Client: The target is a nuclear transport factor 2 family protein from Cytophagales: MSALAIQQTIETYINAYNNFDVEGMVAQLHPEIEFENVADGEITLSLKGLDAFKAQAQDATKYFTKREQKITQLTIVNNTAEAQLDYTAIVAIDLLNGLKAGDKLDLKGKSVFTFEDGKILKLQDYS

The starting nanobody, numbered sequentially along its chain, is: QVQLQESGGGLVQAGGSLRLSCAASGRTSRIVAIGWFRQAPGKEREFVATILGSGGSTYYTDSVKGRFTISRDNAKNTVYLQMNSLKPDDTAVYYCAAAVNIGTSFKSENGYHYWGQGTQVTVSS

A model of the two together, with the target as the first chain:
């Protein structure tokens, strides 16, 4: 898979994420997708398969009124890409950790994409 | 880390009530939601209820709506599951679990990172 095709797939995925377009996100994924969220060195979410990913992604849209991932650096080696990201969001609901509806989040993170058969096979989000 | 300890399980006749408690300790500031799950012998663990904030949303599986109430004591880092009108089909080990990721599904066990040891609830006919 070319570096250009990898970059275009990642940009399409992130644009779909930013627009709350779950079908657009899922369209970029391999049927055997493995997703991990890693926060403070711990895996805090792990999903396997399109159905699990889609259910999670649909629920996640309910907790934000705005969300944006912005790529600040993209490094592609073979079938793996690392995106450095600025993440901003506005929460839609109160949460047990003290966040209130309307609170803004502004975080830096990294996403690692592994490709197979022209699709994202593994996605690891780090924060 | 986060530690969770369930209590309040036991044996009760059908139609009776129990209140389960989930006490959270450790790095509790990371917790965005606390949920209850249950596992009957030979079955998969299933979602029961979850709570997201002091004034936040609660969610229940359909089979417990109207009978179970999830609540939180803000002062004690404790979540409760009040179980009324208990049925033999409610017999299971009940687990509390804590989610630490805002973008998770709070109705699926996959969204929960920290788990308690479980408490047995047995409902006799």
């Amino acid at each position: 898979m070319s570096a250009l095709a990898i970059q275009q797939t990642i940009e399409t995925y992130i644009n779909a994420y930013n627009n709350f377009d779950v079908e657009g996100m899922v369209a970029q994924l391999h049927p055997e997708i493995e997703f991990e969220n890693v926060a403070d060195g711990e895996i805090t979410l792990s999903l396997k398969g399109l159905d699990a990913f889609k259910a999670q992604a649909q629920d996640a849209t309910k907790y934000f009124t705005k969300r944006e991932q912005k790529i600040t650096q993209l490094t592609i080696v073979n079938n793996t890409a690392e995106a450095q990201l600025d993440y901003t969001a506005i929460v839609a609901i109160d949460l047990l950790n003290g966040l209130k509806a309307g609170d803004k989040l502004d975080l830096k993170g990294k996403s690692v994409f592994t490709f197979e058969d022209g699709k994202i096979l593994k996605l690891q989000d780090y924060s | 880390q986060v530690q969770l300890q369930e209590s309040g399980g036991g044996l009760v006749q059908a139609g009776g009530s129990l209140r389960l408690s989930c006490a959270a300790s450790g790095r509790t500031s990371r917790i965005v939601a606390i949920g209850w799950f249950r596992q009957a012998p030979g079955k998969e663990r299933e979602f029961v209820a979850t709570i997201l904030g002091s004034g936040g949303s609660t969610y229940y599986t359909d089979s417990v709506k109207g009978r179970f109430t999830i609540s939180r004591d803000n002062a004690k880092n404790t979540v409760y599951l009040q179980m009324n009108s208990l049925k033999p089909d409610d017999t299971a080990v009940y687990y509390c679990a804590a989610a630490v990721n805002i973008g998770t599904s709070f109705k699926s066990e996959n969204g929960y990172h920290y788990w308690g040891q479980g408490t047995q609830v047995t409902v006799s006919s």

Consultant: All structures and effects on binding here are computed predictions, not measurements.

Client: What does the first round, N101→P in the nanobody's CDR3, do?

Consultant: It is predicted to weaken binding greatly. N101 lightly touches the target's strand residues N37, T44 and L45, while the variant has no reliable placement. Proline may distort the loop by restricting its backbone.

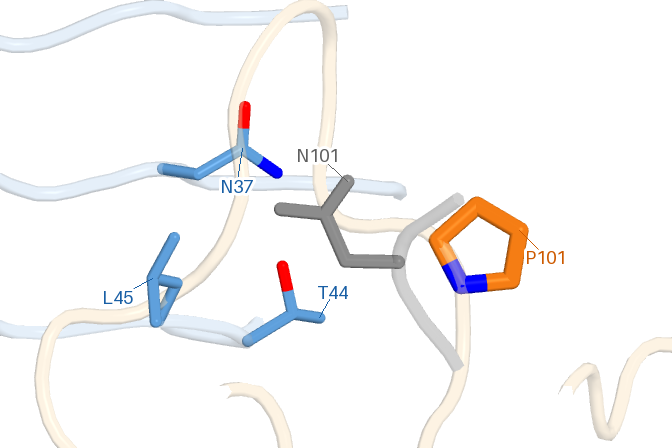
N101→P overlaid on the earlier pose near N37, T44 and L45, with the old side chain gray, the new one orange and target residues blue. The close-ups each come from a single predicted structure, whose polar contacts are dashed; only those that persist from model to model count as bonds in the text.

Client: And G53→N in CDR2?

Consultant: Predicted binding is much weaker. G53 grazes the target's loop at D94, L95 and L96, and with asparagine no convincing complex forms. There may be little room for a side chain.

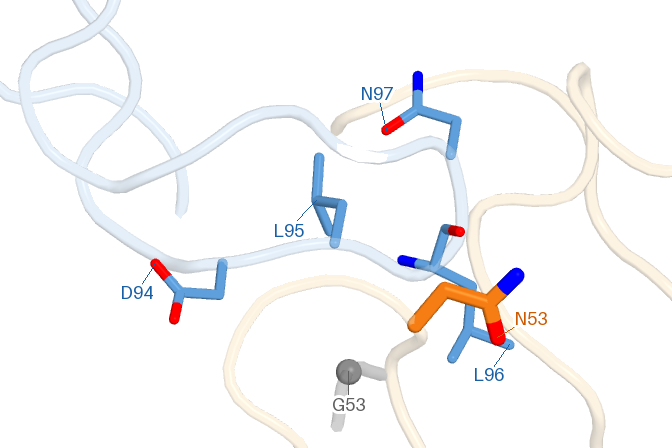
G53→N overlaid on the earlier pose near target residues D94 to N97.

Client: What about F106→Y in CDR3?

Consultant: The modelled interaction gets stronger. Either ring rests against the target's helix at Y63, so the added hydroxyl may act indirectly: the binder's N101 gains hydrogen bonds to the target's N37 and T44, and its I102 reaches L99. This becomes the best design so far.

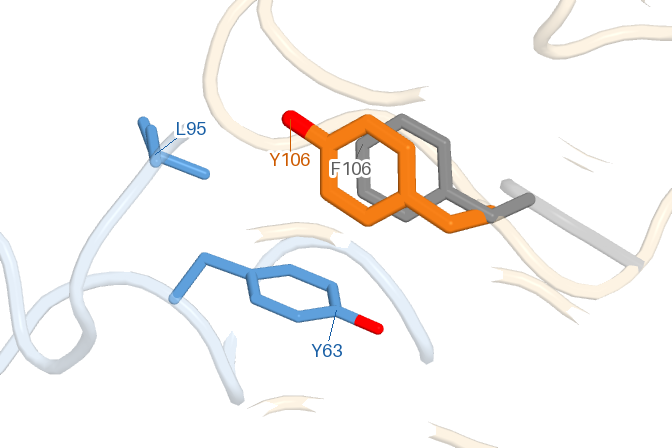
F106→Y with target residues Y63 and L95.

Client: How does Y114→F, also in CDR3, fare?

Consultant: It outperforms in silico and is kept. Removing the hydroxyl costs a hydrogen bond to the target's E42, and some packing against L95 and L99 goes too. However, the binder's I102 and T104 now engage Y63, and S105 adds a hydrogen bond to Q56. A closer fit to the helix may outweigh the losses.

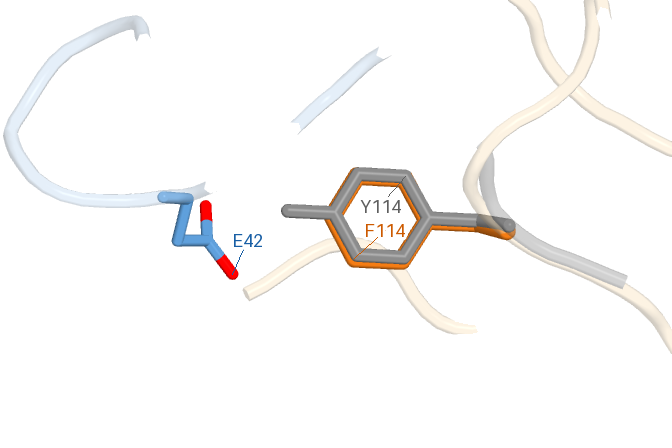
Y114→F with target residue E42.

Client: What does T104→V do in that loop?

Consultant: It ranks worse. Valine swaps threonine's hydroxyl for a methyl and leans on the target's Q56, while the backbone hydrogen bond to Y63 disappears. The I102 and S105 contacts just gained also go, despite new ones elsewhere.

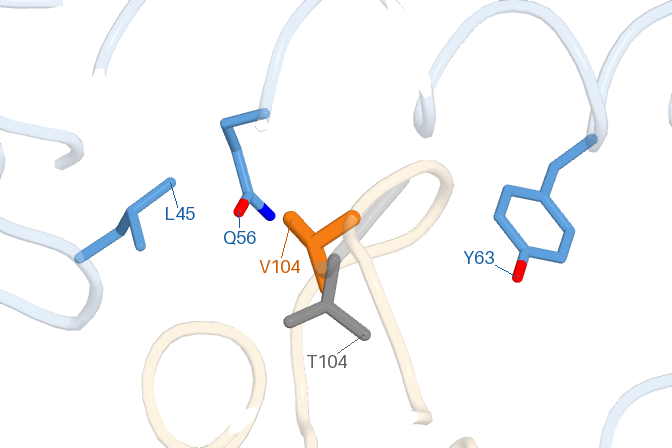
T104→V with target residues L45, Q56 and Y63.

Client: And I51→L in CDR2?

Consultant: Predicted binding is weaker. Leucine packs against the target's L96, which isoleucine only brushes, so the contacts do not explain the drop.

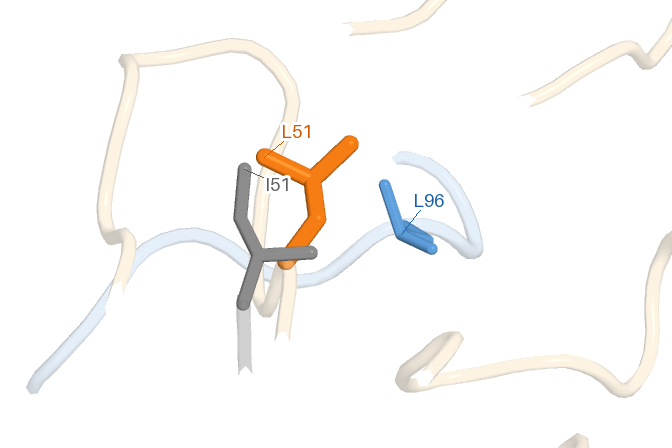
I51→L with target residue L96.

Client: Suppose V32→I in CDR1 is paired with T104→V?

Consultant: The pair underperforms in silico. I32 keeps valine's contacts with the target's L96 and N97 and adds L95, while V104 retains the backbone bond to Y63 this time. T104→V also ranks worse alone, making it the likelier cause.

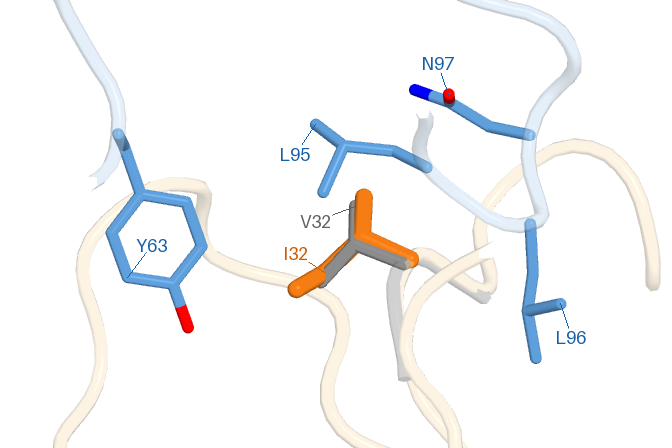
V32→I with target residues Y63, L95, L96 and N97.

Client: What happens with I31→N in CDR1?

Consultant: The modelled interaction gets far weaker. I31 lies against the target's L96 and shares a backbone hydrogen bond with N97, whereas the variant finds no dependable pose. A polar amide probably makes a poor substitute beside that leucine.

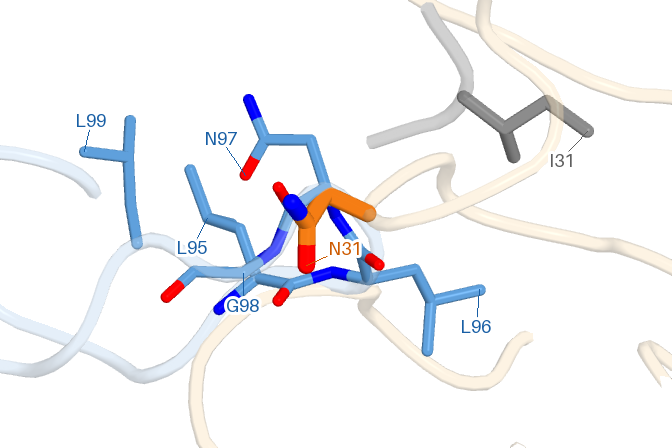
I31→N overlaid on the earlier pose near target residues L95 to L99.

Client: And I31→S?

Consultant: It ranks far worse, again with an uncertain placement. Both polar replacements could still make the backbone bond, which suggests that isoleucine's hydrophobic bulk matters.

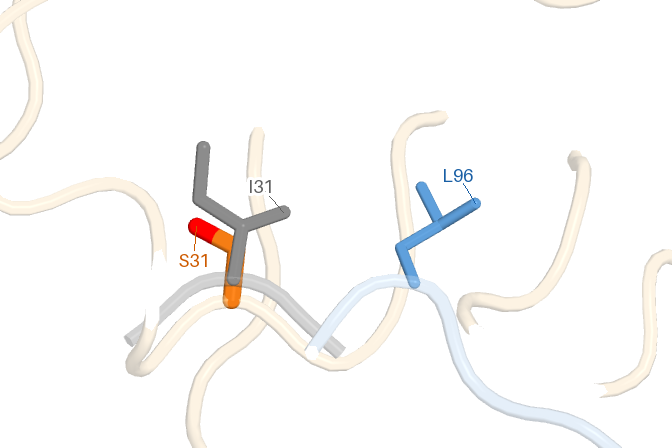
I31→S overlaid on the earlier pose near target residue L96.

Client: How about S105→D in CDR3?

Consultant: That is predicted to weaken binding sharply. Serine hydrogen-bonds to the target's Q56 and D59. Aspartate loses those bonds and puts a negative charge beside D59. Repulsion probably displaces the loop, since the binder's I102 and T104 also lose their contacts with Y63.

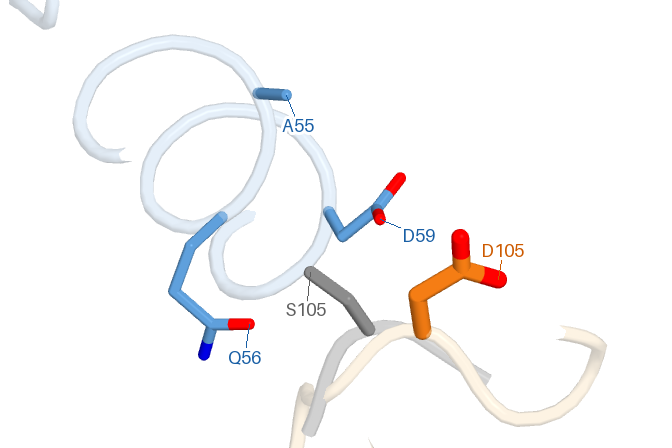
S105→D with target residues A55, Q56 and D59.

Client: What does G53→I do in CDR2?

Consultant: It underperforms badly in silico, leaving no trustworthy pose. With polar and hydrophobic replacements both faring poorly, the spot beside the target's D94 to L96 probably needs glycine's small size or backbone freedom.

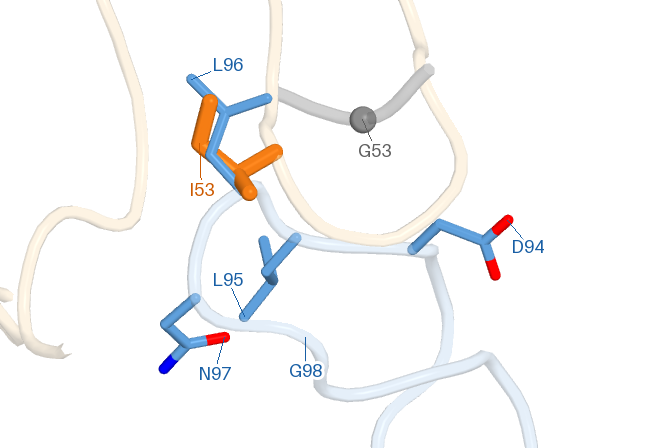
G53→I overlaid on the earlier pose near target residues D94 to G98.

Client: And V32→I together with S54→D in CDR2?

Consultant: Predicted binding is stronger, and both carry forward. I32 keeps the same contacts with the target's L96 and N97, and D54, like serine, only skims L96. The binder's I51 and L52 gain packing against L96 and L95, respectively, suggesting a snugger fit around that loop. Neither replacement is tried alone, so the credit cannot be divided.

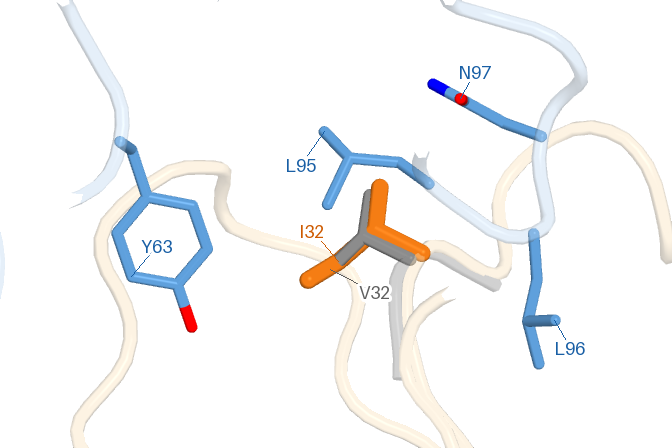
V32→I with target residues Y63, L95, L96 and N97.

Client: What about I102→P in CDR3?

Consultant: The modelled interaction gets much weaker. I102 nestles among the target's Y63, F64 and L95, and the proline variant cannot be placed reliably. Proline probably fills this hydrophobic patch poorly and may bend the loop.

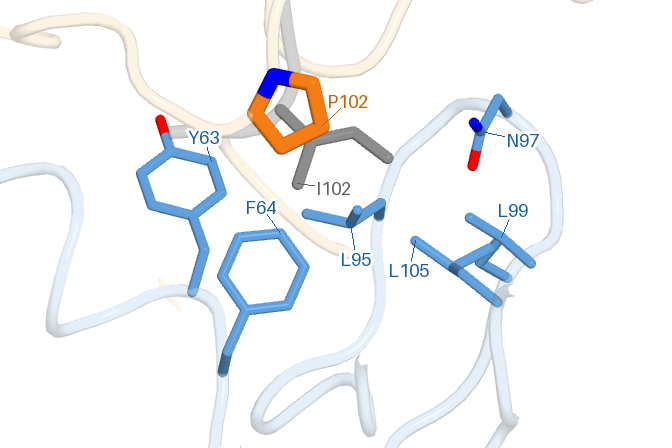
I102→P with target residues including Y63, F64 and L95.

Client: How does I51→L fare in the best design so far?

Consultant: It ranks worse here too. Both side chains meet the target's L96, but the binder's neighboring L52 loses its contact with L95. Isoleucine's branching near the backbone may support CDR2 better.

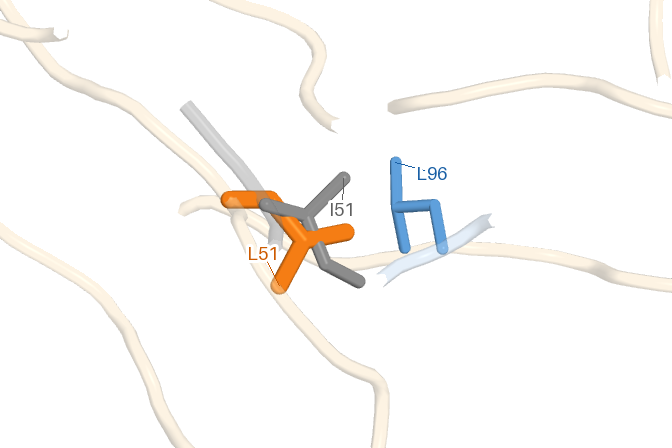
I51→L with target residue L96.

Client: And I51→L combined with T104→V?

Consultant: Predicted binding is far weaker. The packing against the target's L96 and the backbone bond to Y63 both persist, so the contacts offer no explanation. Each replacement ranks worse alone, and their costs may add up.

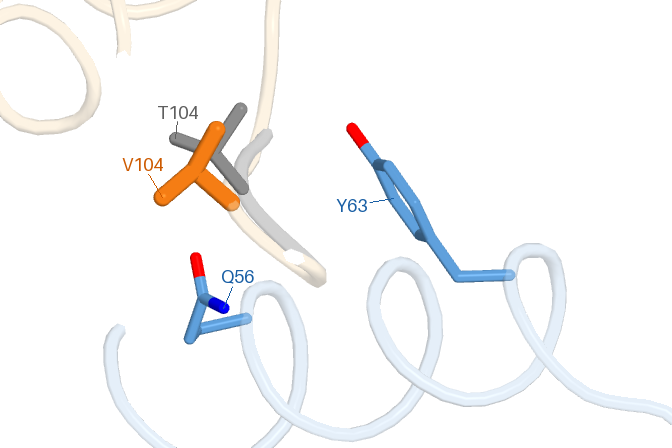
T104→V with target residues Q56 and Y63.

Client: What does L52→P do in CDR2?

Consultant: It underperforms in silico. L52 bridges the target's Y63 and L95 and shares a backbone hydrogen bond with L96. Proline, which has no backbone NH, touches I93, L95 and L96 but loses that bond and the Y63 contact. Several CDR3 contacts with the helix go too, and a new salt bridge from the binder's D54 to K62 apparently cannot compensate.

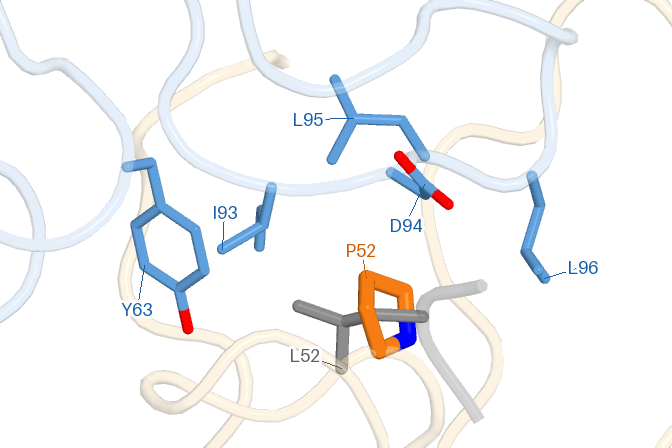
L52→P with target residues Y63 and I93 to L96.

Client: How about Y106→F with H113→R, both in CDR3?

Consultant: Together they are predicted to weaken binding greatly. F106 touches more of the target's helix than tyrosine does. R113 keeps histidine's hydrogen bond to the I43 backbone but loses its contacts with E42 and T44, and the binder's R27 loses its salt bridge to D40. Either replacement could contribute, since phenylalanine at 106 also ranks below tyrosine earlier.

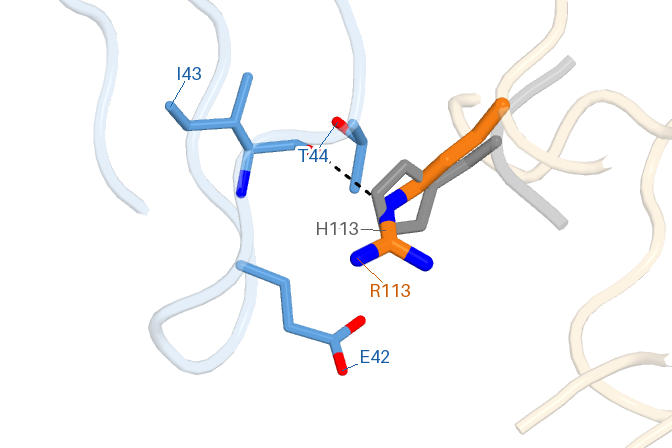
H113→R with target residues E42, I43 and T44.

Client: And T104→G with N110→G, in the same loop?

Consultant: The pair ranks far worse. G104 keeps the backbone bond to the target's Y63, and position 110 still makes only glancing contact around L45. Elsewhere, the salt bridge to D40 and CDR2's packing against L95 and L96 are lost. The glycines may make CDR3 too flexible, though their effects cannot be separated.

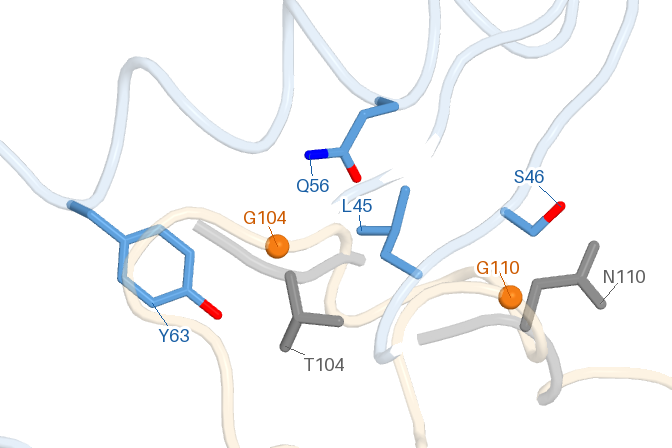
T104→G and N110→G with target residues L45, S46, Q56 and Y63.

Client: Which design is best overall?

Consultant: The one carrying V32→I, S54→D, F106→Y and Y114→F. It ranks far better than the start, with a confidently predicted interface: QVQLQESGGGLVQAGGSLRLSCAASGRTSRIIAIGWFRQAPGKEREFVATILGDGGSTYYTDSVKGRFTISRDNAKNTVYLQMNSLKPDDTAVYYCAAAVNIGTSYKSENGYHFWGQGTQVTVSS

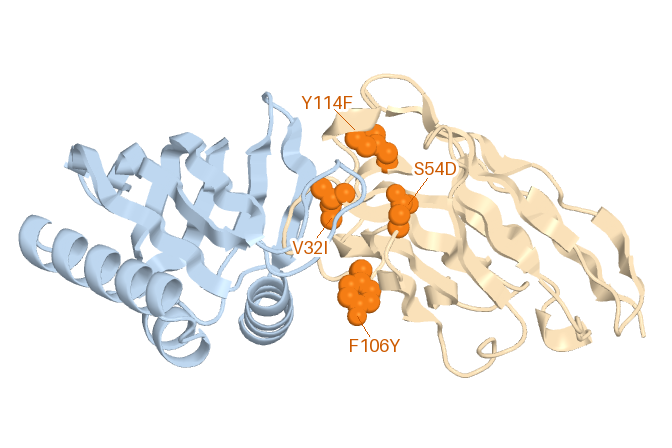
The final complex, with the target pale blue, the binder pale orange and side chains that differ from the start as orange spheres.

Client: What does this target want from a binder?

Consultant: At the target's L95 to N97 loop, the predictions favor backbone hydrogen bonds from binder positions 31, 32 and 52, surrounded by hydrophobic side chains: isoleucine at 31, 32, 34 and 51, and leucine at 52. Glycine is preferred at 53.

Around the target's helix, they favor hydrophobic I102 against Y63, F64 and L95, threonine at 104, and a small, neutral hydrogen-bonding residue, S105, facing Q56 and D59. Along the target's strands and the turn between them, the binder's N101 bonds to N37 and T44, H113 engages E42 to T44, and R27 and R30 pair with the acidic D40 and E42. Tyrosine at 106 and phenylalanine at 114 seem to help indirectly.

The predictions disfavor proline at 52, 101 or 102, polar residues at 31, larger residues at 53, and negative charge facing D59. Even conservative replacements, leucine at 51 and valine at 104, rank worse, so an added contact alone is no sign of stronger predicted binding.